A lone asparagine sat among the leucines and phenylalanine at one side of the site, a polar foothold on an otherwise greasy stretch of helix. It belonged to the target, an AbiJ-NTD3 domain-containing protein from Mycobacterium.

The target sequence was: MGVPTKLITPVTRRGIFDTITLSKVLWEGRLEEPEFLARIYDLDSMPSTDSRYKSAVGDIRQHRVNNPEDWPDDWVFTDSRFGLQHGDDELVLQFLAEILHPLVRPDEEEVGRLLNAFNEALAKGRLRALPS

The starting design, an 83-residue minibinder, was: MKFIVEKKSFKVEDLNFYIKKYTFENGISIIKVTFVRVDKDFEDPDSVDVFIKIFPNKPKEKEVEEFFEKVLEAVKEIEKEEK

Predicted complex (target, then binder):
Amino acid sequence: MGVPTKLITPVTRRGIFDTITLSKVLWEGRLEEPEFLARIYDLDSMPSTDSRYKSAVGDIRQHRVNNPEDWPDDWVFTDSRFGLQHGDDELVLQFLAEILHPLVRPDEEEVGRLLNAFNEALAKGRLRALPS
Amino acid sequence: MKFIVEKKSFKVEDLNFYIKKYTFENGISIIKVTFVRVDKDFEDPDSVDVFIKIFPNKPKEKEVEEFFEKVLEAVKEIEKEEK
């Protein structure tokens, strides 16, 4: 009682993720999607959504690397295994920090622009006009 | 990637503020601020606002204070409009 339990809302989380698309960059940067996700999650211990594979590495590689038309580019946002739409705020914050990591995104000017765009989206999601 | 969380709380008028500072190994820092009205017994937790800012490196205390001042201004504007 008294301690806030409020999470970043799904609407705000969607807005943050859409910032990536509007910036015309890939969230995984110069990595493959499973390589990026493995920096945050233990994909080998995570269940596959495709019965042909034993873990998430297999289904993600099949549907995003081998046959990229299988899943939309923003698939990771709604996939409950990753907690981006619904889950602890710390998962979302780790994801954002990894997007800005120099191993993922070595262009420092791009990182700066993307960081500013994320801050703008975060400000809009909750406040009518957080002074910039 | 590993990160450290630092927590702070304090009261301004009838609002309790909770600040979490996340420091990531790549140098990125993220500050999250939430608030709760002290005298409300049944405030809906889903209605509590969350304010977040990303910093490219560890922010100086002045930068944190400037962010919090903007949060306070926004909270006051939200409360005026709800009347």
């Amino acid at each position: 009682m008294g301690v806030p339990t409020k999470l970043i809302t799904p609407v705000t989380r969607r807005g943050i993720f859409d910032t990536i698309t509007l910036s015309k960059v890939l969230w995984e940067g110069r990595l493959e999607e499973p390589e990026f996700l493995a920096r945050i999650y233990d994909l080998d211990s995570m269940p596959s959504t495709d019965s042909r594979y034993k873990s998430a590495v297999g289904d993600i590689r099949q549907h995003r690397v081998n046959n990229p038309e299988d899943w939309p580019d923003d698939w990771v946002f709604t996939d409950s295994r990753f907690g981006l739409q619904h889950g602890d705020d710390e998962l979302v914050l780790q994801f954002l920090a990894e997007i800005l990591h120099p191993l993922v995104r070595p262009d420092e000017e791009e990182v700066g622009r993307l960081l500013n765009a994320f801050n703008e989206a975060l400000a809009k999601g909750r406040l009518r006009a957080l002074p910039s | 990637m590993k990160f450290i969380v630092e927590k702070k709380s304090f009261k301004v008028e009838d609002l309790n503020f909770y600040i979490k500072k996340y420091t990531f190994e790549n140098g990125i820092s993220i500050i999250k601020v939430t608030f709760v009205r002290v005298d409300k017994d049944f405030e809906d937790p889903d209605s509590v606002d969350v304010f977040i800012k990303i910093f490219p490196n560890k922010p100086k205390e002045k930068e944190v204070e400037e962010f919090f001042e903007k949060v306070l201004e926004a909270v006051k504007e939200i409360e005026k409009e709800e009347k």

Every structure here was a prediction, and every effect on binding was inferred from those modelled complexes, never measured.

The binder laid a four-stranded sheet against the target's helices. Its I54 lay among target L115, F118 and L122, with a backbone hydrogen bond to the asparagine, N119. Binder Y22, F24, I30 and I52 gathered around target L93, while binder M1 reached target R39, A97, E98 and H101. Each mutant was made from the incumbent, the best design so far, and compared with it.

With I52Y and V71F, predicted binding weakened sharply. On strand 4, binder I52 had nestled against target I8, L93 and L122. The tyrosine kept these and added a hydrogen bond to target D89, but the pose shifted, suggesting that the ring was awkward to accommodate. Position 71, on the binder's helix, made no steady contact either way, though it could have affected the fold.

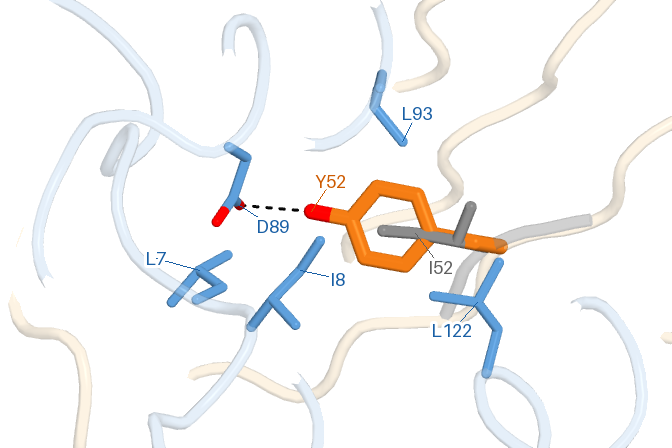
Binder I52Y with target L7, I8, D89, L93 and L122, showing the old side chain in gray, the new one in orange and the target's residues in blue. In every panel, a dashed line is a polar contact in that particular model; the text counts only contacts that most of the models share.

The V36Y/I54Y mutant was predicted to be much the weaker binder. On strand 3, position 36 lost its contact with target P4. Binder Y54 kept the N119 bond but gave up target F118, reaching instead to L93, L96 and A97 and bonding to the L93 backbone. The longer side chain may have fitted this hydrophobic patch less well, although either mutation could have been responsible.

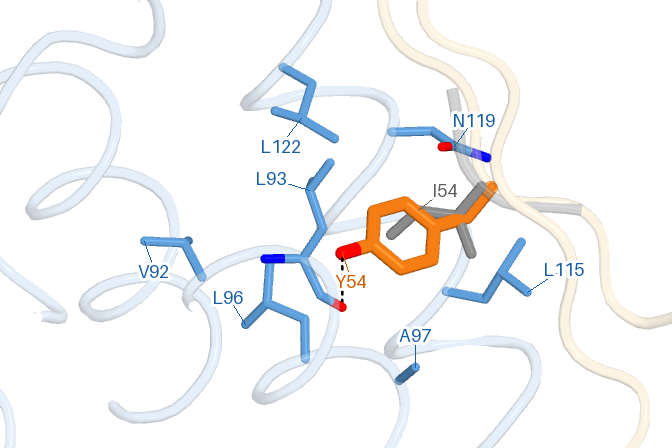
Binder I54Y with target L93, L96, A97, L115, N119 and L122.

The mutant carrying Y22F, F24M, I78L and E81Q was classed as reducing predicted affinity. Without its hydroxyl, binder residue 22 lost the hydrogen bond to target E90, and it also left L93. Its strand 2 neighbour, now M24, traded target L93 and Q94 for H101, and binder N26 lost its bond to the target A97 backbone. The helix positions 78 and 81 had little or no contact, so the poorer coverage of L93 seemed a plausible cause.

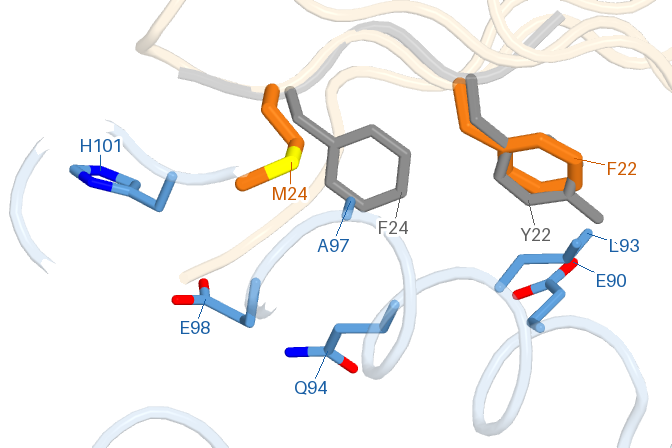
Binder F24M and Y22F with target E90, L93, Q94, A97 and H101.

With I28V and D46N, modelled binding held steady. The shorter valine on strand 3 still reached target L100, while binder loop residue 46 lost its backbone hydrogen bond to target K6. Both changes appeared tolerable, but neither was kept.

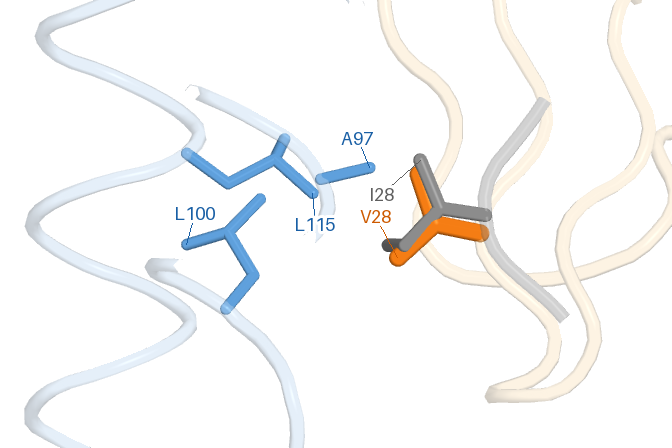
Binder I28V with target A97, L100 and L115.

Combining M1I, F3T, F24N and K70H gave a far weaker binder in the prediction. Binder M1 had hydrogen-bonded through its backbone to target R39 and E98, whereas isoleucine only grazed the surface. Binder T3 lost target Q94, N24 merely brushed A97, and position 70 remained out of contact. The pose shifted, and new bonds to target H101 apparently could not make up for so much lost nonpolar surface.

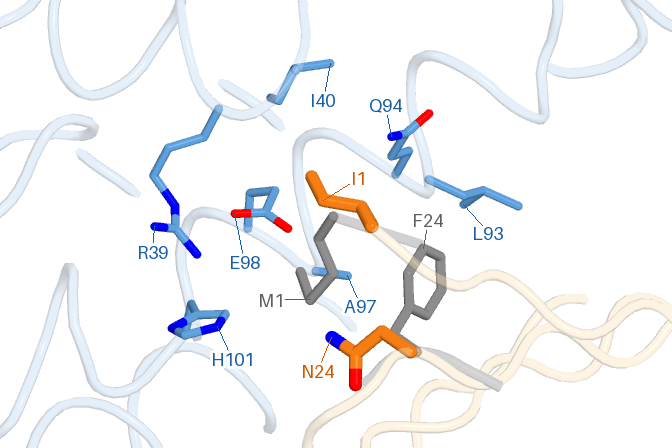
Binder M1I and F24N with target R39, L93, Q94, A97, E98 and H101.

The K53F/E65K mutant came out as affinity-enhancing in the model. On strand 4, lysine had scarcely reached target N119, but phenylalanine settled against it, perhaps because a flat ring offered the amide a firmer surface. Binder I78 also gained contact with target R128. Position 65, on the helix, touched nothing steadily, though its share could not be separated. Both mutations were carried forward in the new incumbent.

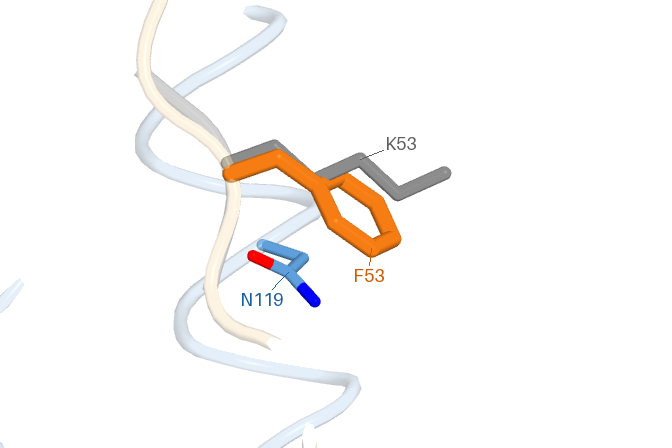
Binder K53F beside target N119.

With K32A and D49L, predicted binding was essentially unchanged. Binder K32 lost its salt bridge to target D89, and binder D49 exchanged its bridge to target R126 for a leucine contact with A129. The pose shifted and some contacts with target R128 and L130 went too. The salt bridges were perhaps worth little, as exposed ones often are. The incumbent stayed.

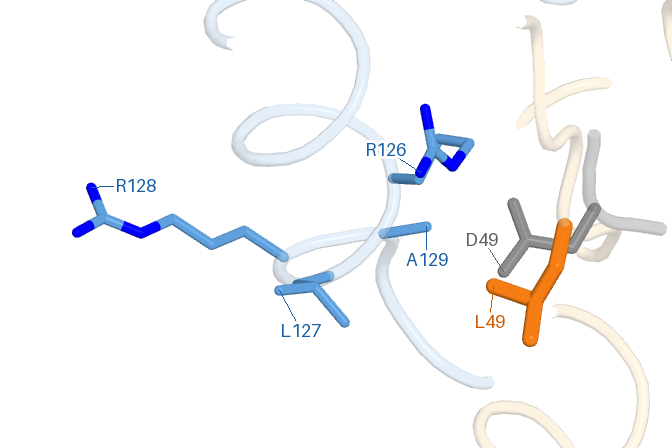
Binder D49L with target R126, L127, R128 and A129.

The mutant with F3M, F53L, F67L and I78M was computed to bind more weakly. On strand 1, methionine kept target E90 but lost Q94, while binder L53 still met N119. On the binder's helix, residue 67 let go of target L130, and residue 78 moved onto it from R128. Replacing the aromatic rings may have thinned the packing, but no single mutation could be blamed.

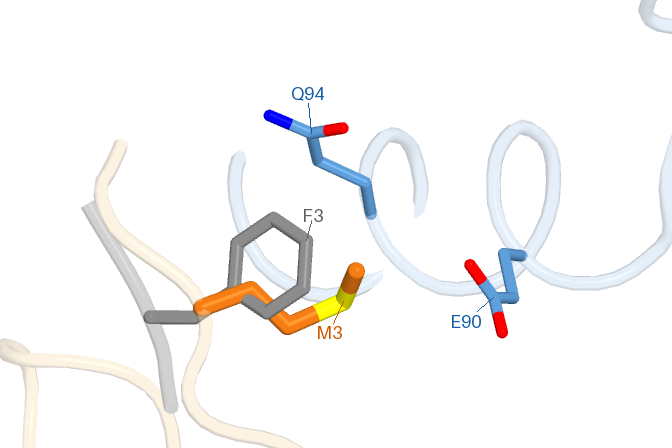
Binder F3M with target E90 and Q94.

The Y22D/V48L mutant registered as strongly affinity-reducing in the prediction, and no reliable pose emerged. Binder Y22 had covered target E90 and L93, and loop residue V48 had touched L7. An aspartate at 22 would remove that cover and put a negative charge beside E90, a likelier problem than the modest enlargement at 48.

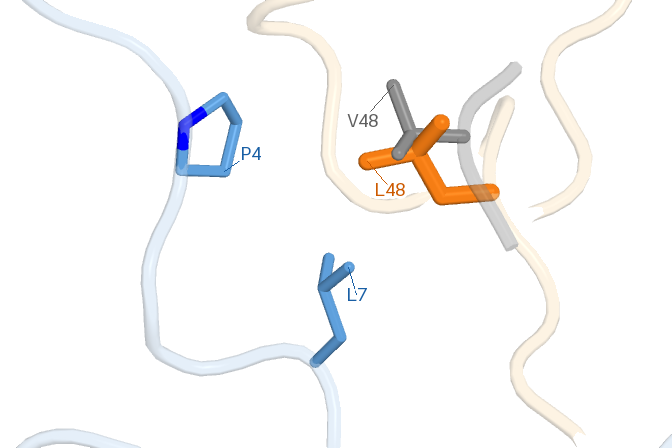
Binder V48L with target P4 and L7.

With F24D and F67N, modelled binding fell steeply, and the complex could not be placed with confidence. Binder F24 had rested on target Q94 and A97, and F67 on L130. Both nonpolar rings became small polar groups, which could have cost interface packing, the binder's own stability, or both.

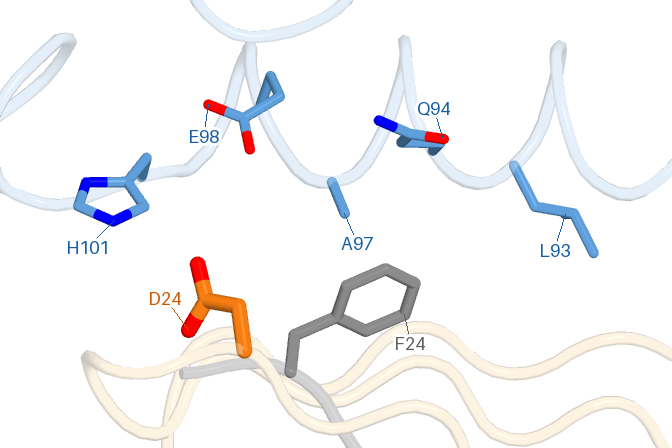
Binder F24D with target L93, Q94, A97, E98 and H101.

The T34I/A74I mutant was predicted to be neither stronger nor weaker. On strand 3, isoleucine kept target L7 but lost V3. On the helix, residue 74 touched target L130 as before, while binder I78 lost R128. The extra hydrophobic bulk found no new partner, and the mutations were not retained.

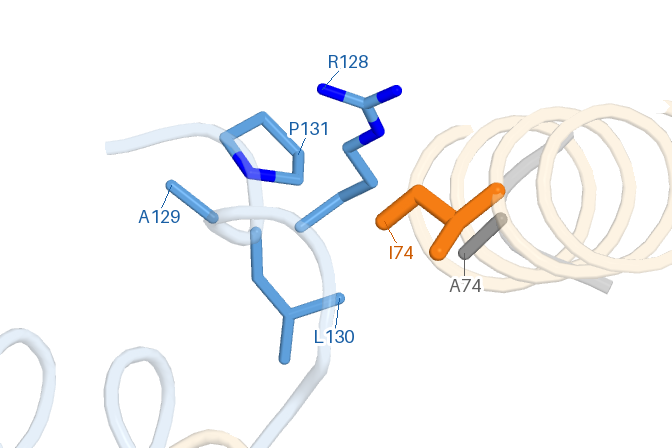
Binder A74I with target R128, A129, L130 and P131.

The mutant bearing Y22H, F53M, I54T and E82F fell into the strongly affinity-reducing class by computation, with no dependable pose. Binder residue 82 had been clear of the target, but Y22 had covered target E90 and L93, F53 had met N119, and I54 had filled the patch beside it. Smaller, more polar residues at 22 and 54 probably suited those leucine-rich surfaces poorly.

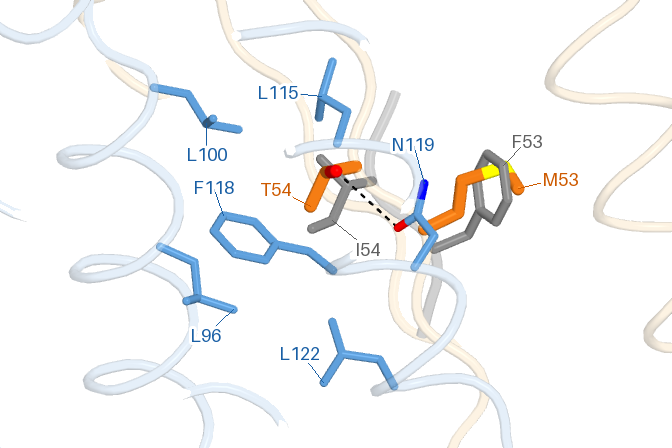
Binder I54T and F53M with target L115, F118, N119 and L122.

With F3Q, V50L, I54M and P56D, predicted binding dropped a long way. Binder Q3 hydrogen-bonded to target E90 but left Q94, L50 added target I8 and L127, and M54 kept the isoleucine's partners and added L96. Binder M1 lost its bond to target E98. These contacts hardly explained so large a fall, though swapping a rigid loop proline for a charged D56 against target L115 may have contributed.

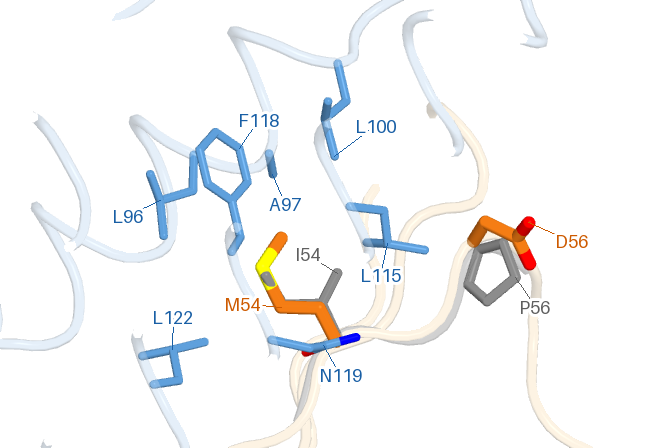
Binder I54M and P56D with target L96, L115, F118, N119 and L122.

The M1Y, F42T, F51D and A74V mutant was much the weaker binder in the model. Binder Y1 abandoned the methionine's contacts for target I40, and loop residue 42 lost target G2, V3 and P4. Binder D51 formed a salt bridge to target R126 as D49 lost its own, and both 51 and 74 left target L130. The pose shifted, bringing binder E25 close to the like-charged target E98. Losing anchors at both 1 and 42 offered a reasonable explanation.

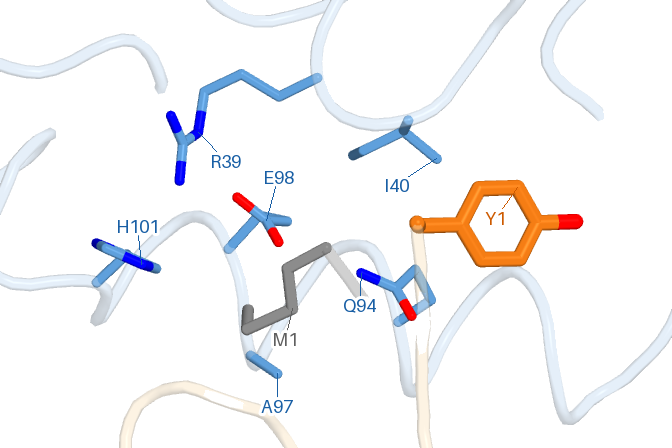
Binder M1Y with target R39, I40, A97, E98 and H101.

The Y18V/I54H mutant was rated as severely reducing predicted affinity and yielded no trustworthy pose. Binder Y18, on strand 2, had touched target V3, which a valine might not reach. Histidine at 54 would press a polar ring against target L115, F118 and L122, probably a poor exchange for isoleucine.

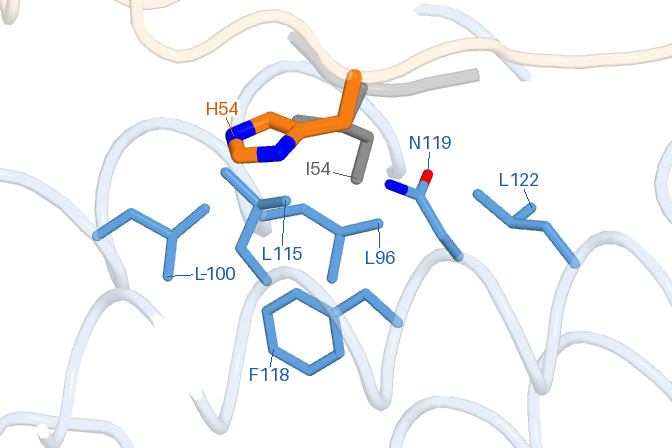
Binder I54H, laid onto the earlier design's pose, with target L115, F118, N119 and L122.

With Y22D, F24V, F53Y and I54K, computed binding weakened drastically, again without a credible pose. Tyrosine preserved the ring that had faced target N119, but valine shrank the cover over Q94 and A97. Binder D22 would sit next to acidic target E90, and K54 would carry a charge into the hydrophobic patch. Any of those last three changes could have done harm.

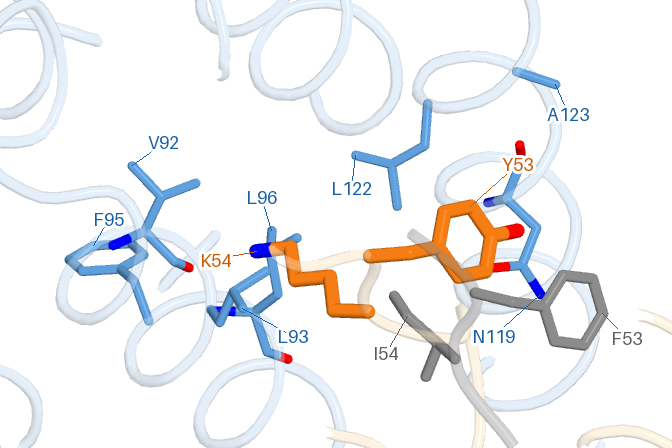
Binder I54K and F53Y, laid onto the earlier design's pose, with target L93, L96, N119 and L122.

The F42D/I52P mutant was expected to be a far weaker binder. Aspartate at 42 lost the target's N-terminal residues, as threonine had. Binder P52 retained target L122 but lost I8 and L93. Proline also lacks the backbone NH that strands use for pairing, so it may have distorted the sheet.

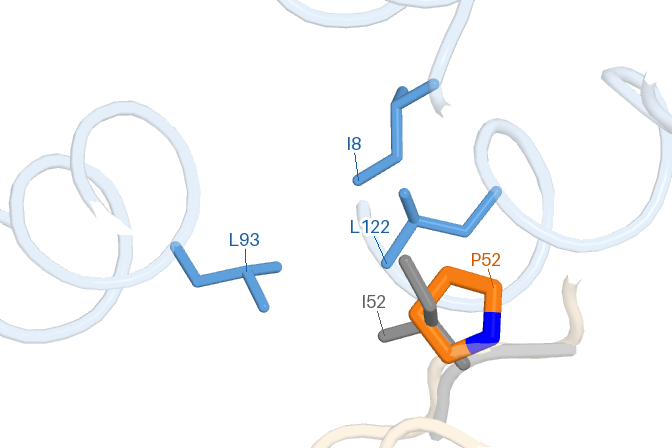
Binder I52P with target I8, L93 and L122.

The mutant with S29Y, F42I, F51Q and K70E was classed as enhancing predicted affinity. Binder I42 lay against the target's M1 and V3, keeping a nonpolar contact that threonine and aspartate had lost. Binder Q51 moved from target R126 and L130 to L127, while Y29 and E70 made no steady contact. Binder E43 and P45 gained hydrogen bonds involving target G2 and R128, although the D49 salt bridge went. A better-seated binder loop may have explained the gain, but no mutation was isolated, and all four passed into the new incumbent.

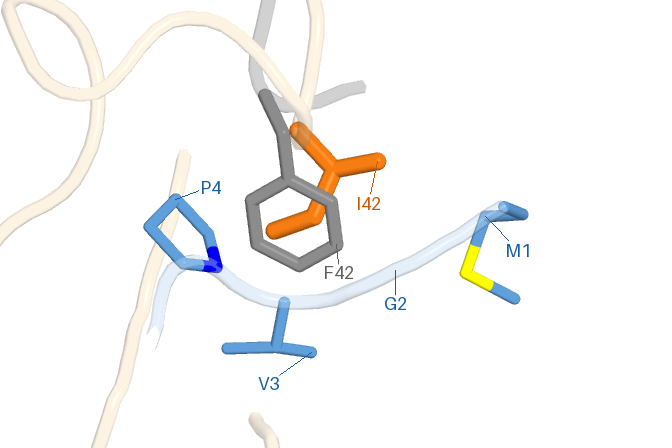
Binder F42I with target M1, G2, V3 and P4.

With I52Y and A74I, modelled binding weakened markedly. Binder Y52 again kept target I8, L93 and L122 and bonded to D89, while I74 gained target L130. Binder T34 slid from target V3 and L7 to P4. Since A74I had been tolerated in an earlier mutant and both I52Y mutants fared badly, the tyrosine was the likelier cause, perhaps through crowding.

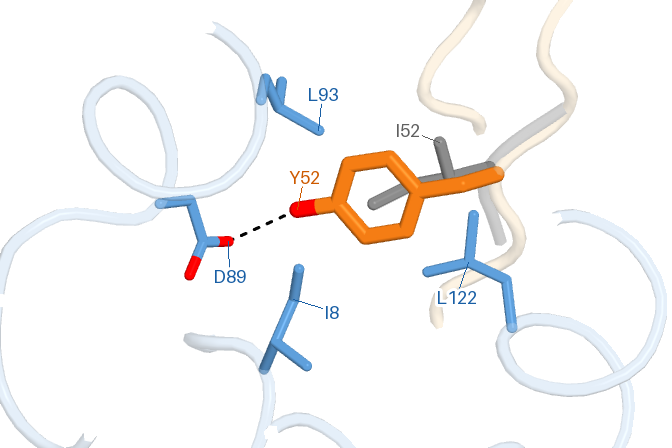
Binder I52Y with target I8, D89, L93 and L122.

The best design overall therefore carried S29Y, F42I, F51Q, K53F, E65K and K70E. It had a confidently modelled interface and was predicted to bind better than the start.

Its sequence was: MKFIVEKKSFKVEDLNFYIKKYTFENGIYIIKVTFVRVDKDIEDPDSVDVQIFIFPNKPKEKEVKEFFEEVLEAVKEIEKEEK

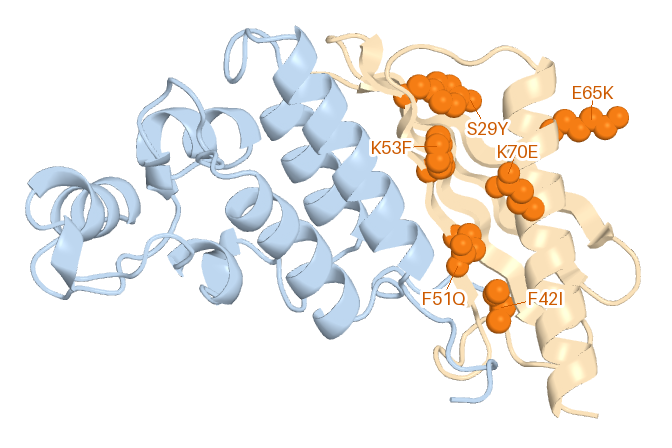
The final complex, with the target in pale blue, the binder in pale orange and the side chains that differ from the start as orange spheres.

The predictions favored compact, branched hydrophobic side chains at the centre of strand 4: binder I52 against target I8, L93 and L122, and I54 against L115, F118 and L122, with its backbone bonded to N119. Every mutant that altered either isoleucine did much worse, though always alongside other changes. Around that core, the models preferred a phenylalanine at binder 53 over target N119, aromatic rings at binder 3, 22 and 24 along the target helix from E90 to A97, and methionine at binder 1. They also favored a nonpolar residue at binder 42 against the target's N-terminus.

There was more latitude at binder 28, 34 and 74, and the salt bridges from binder 32 and 49 seemed dispensable. The predictions argued against acidic residues at binder 22, 24 or 42, polar or charged ones at 54, proline at 52, and a tyrosine at 52 or 54, even when it added a hydrogen bond.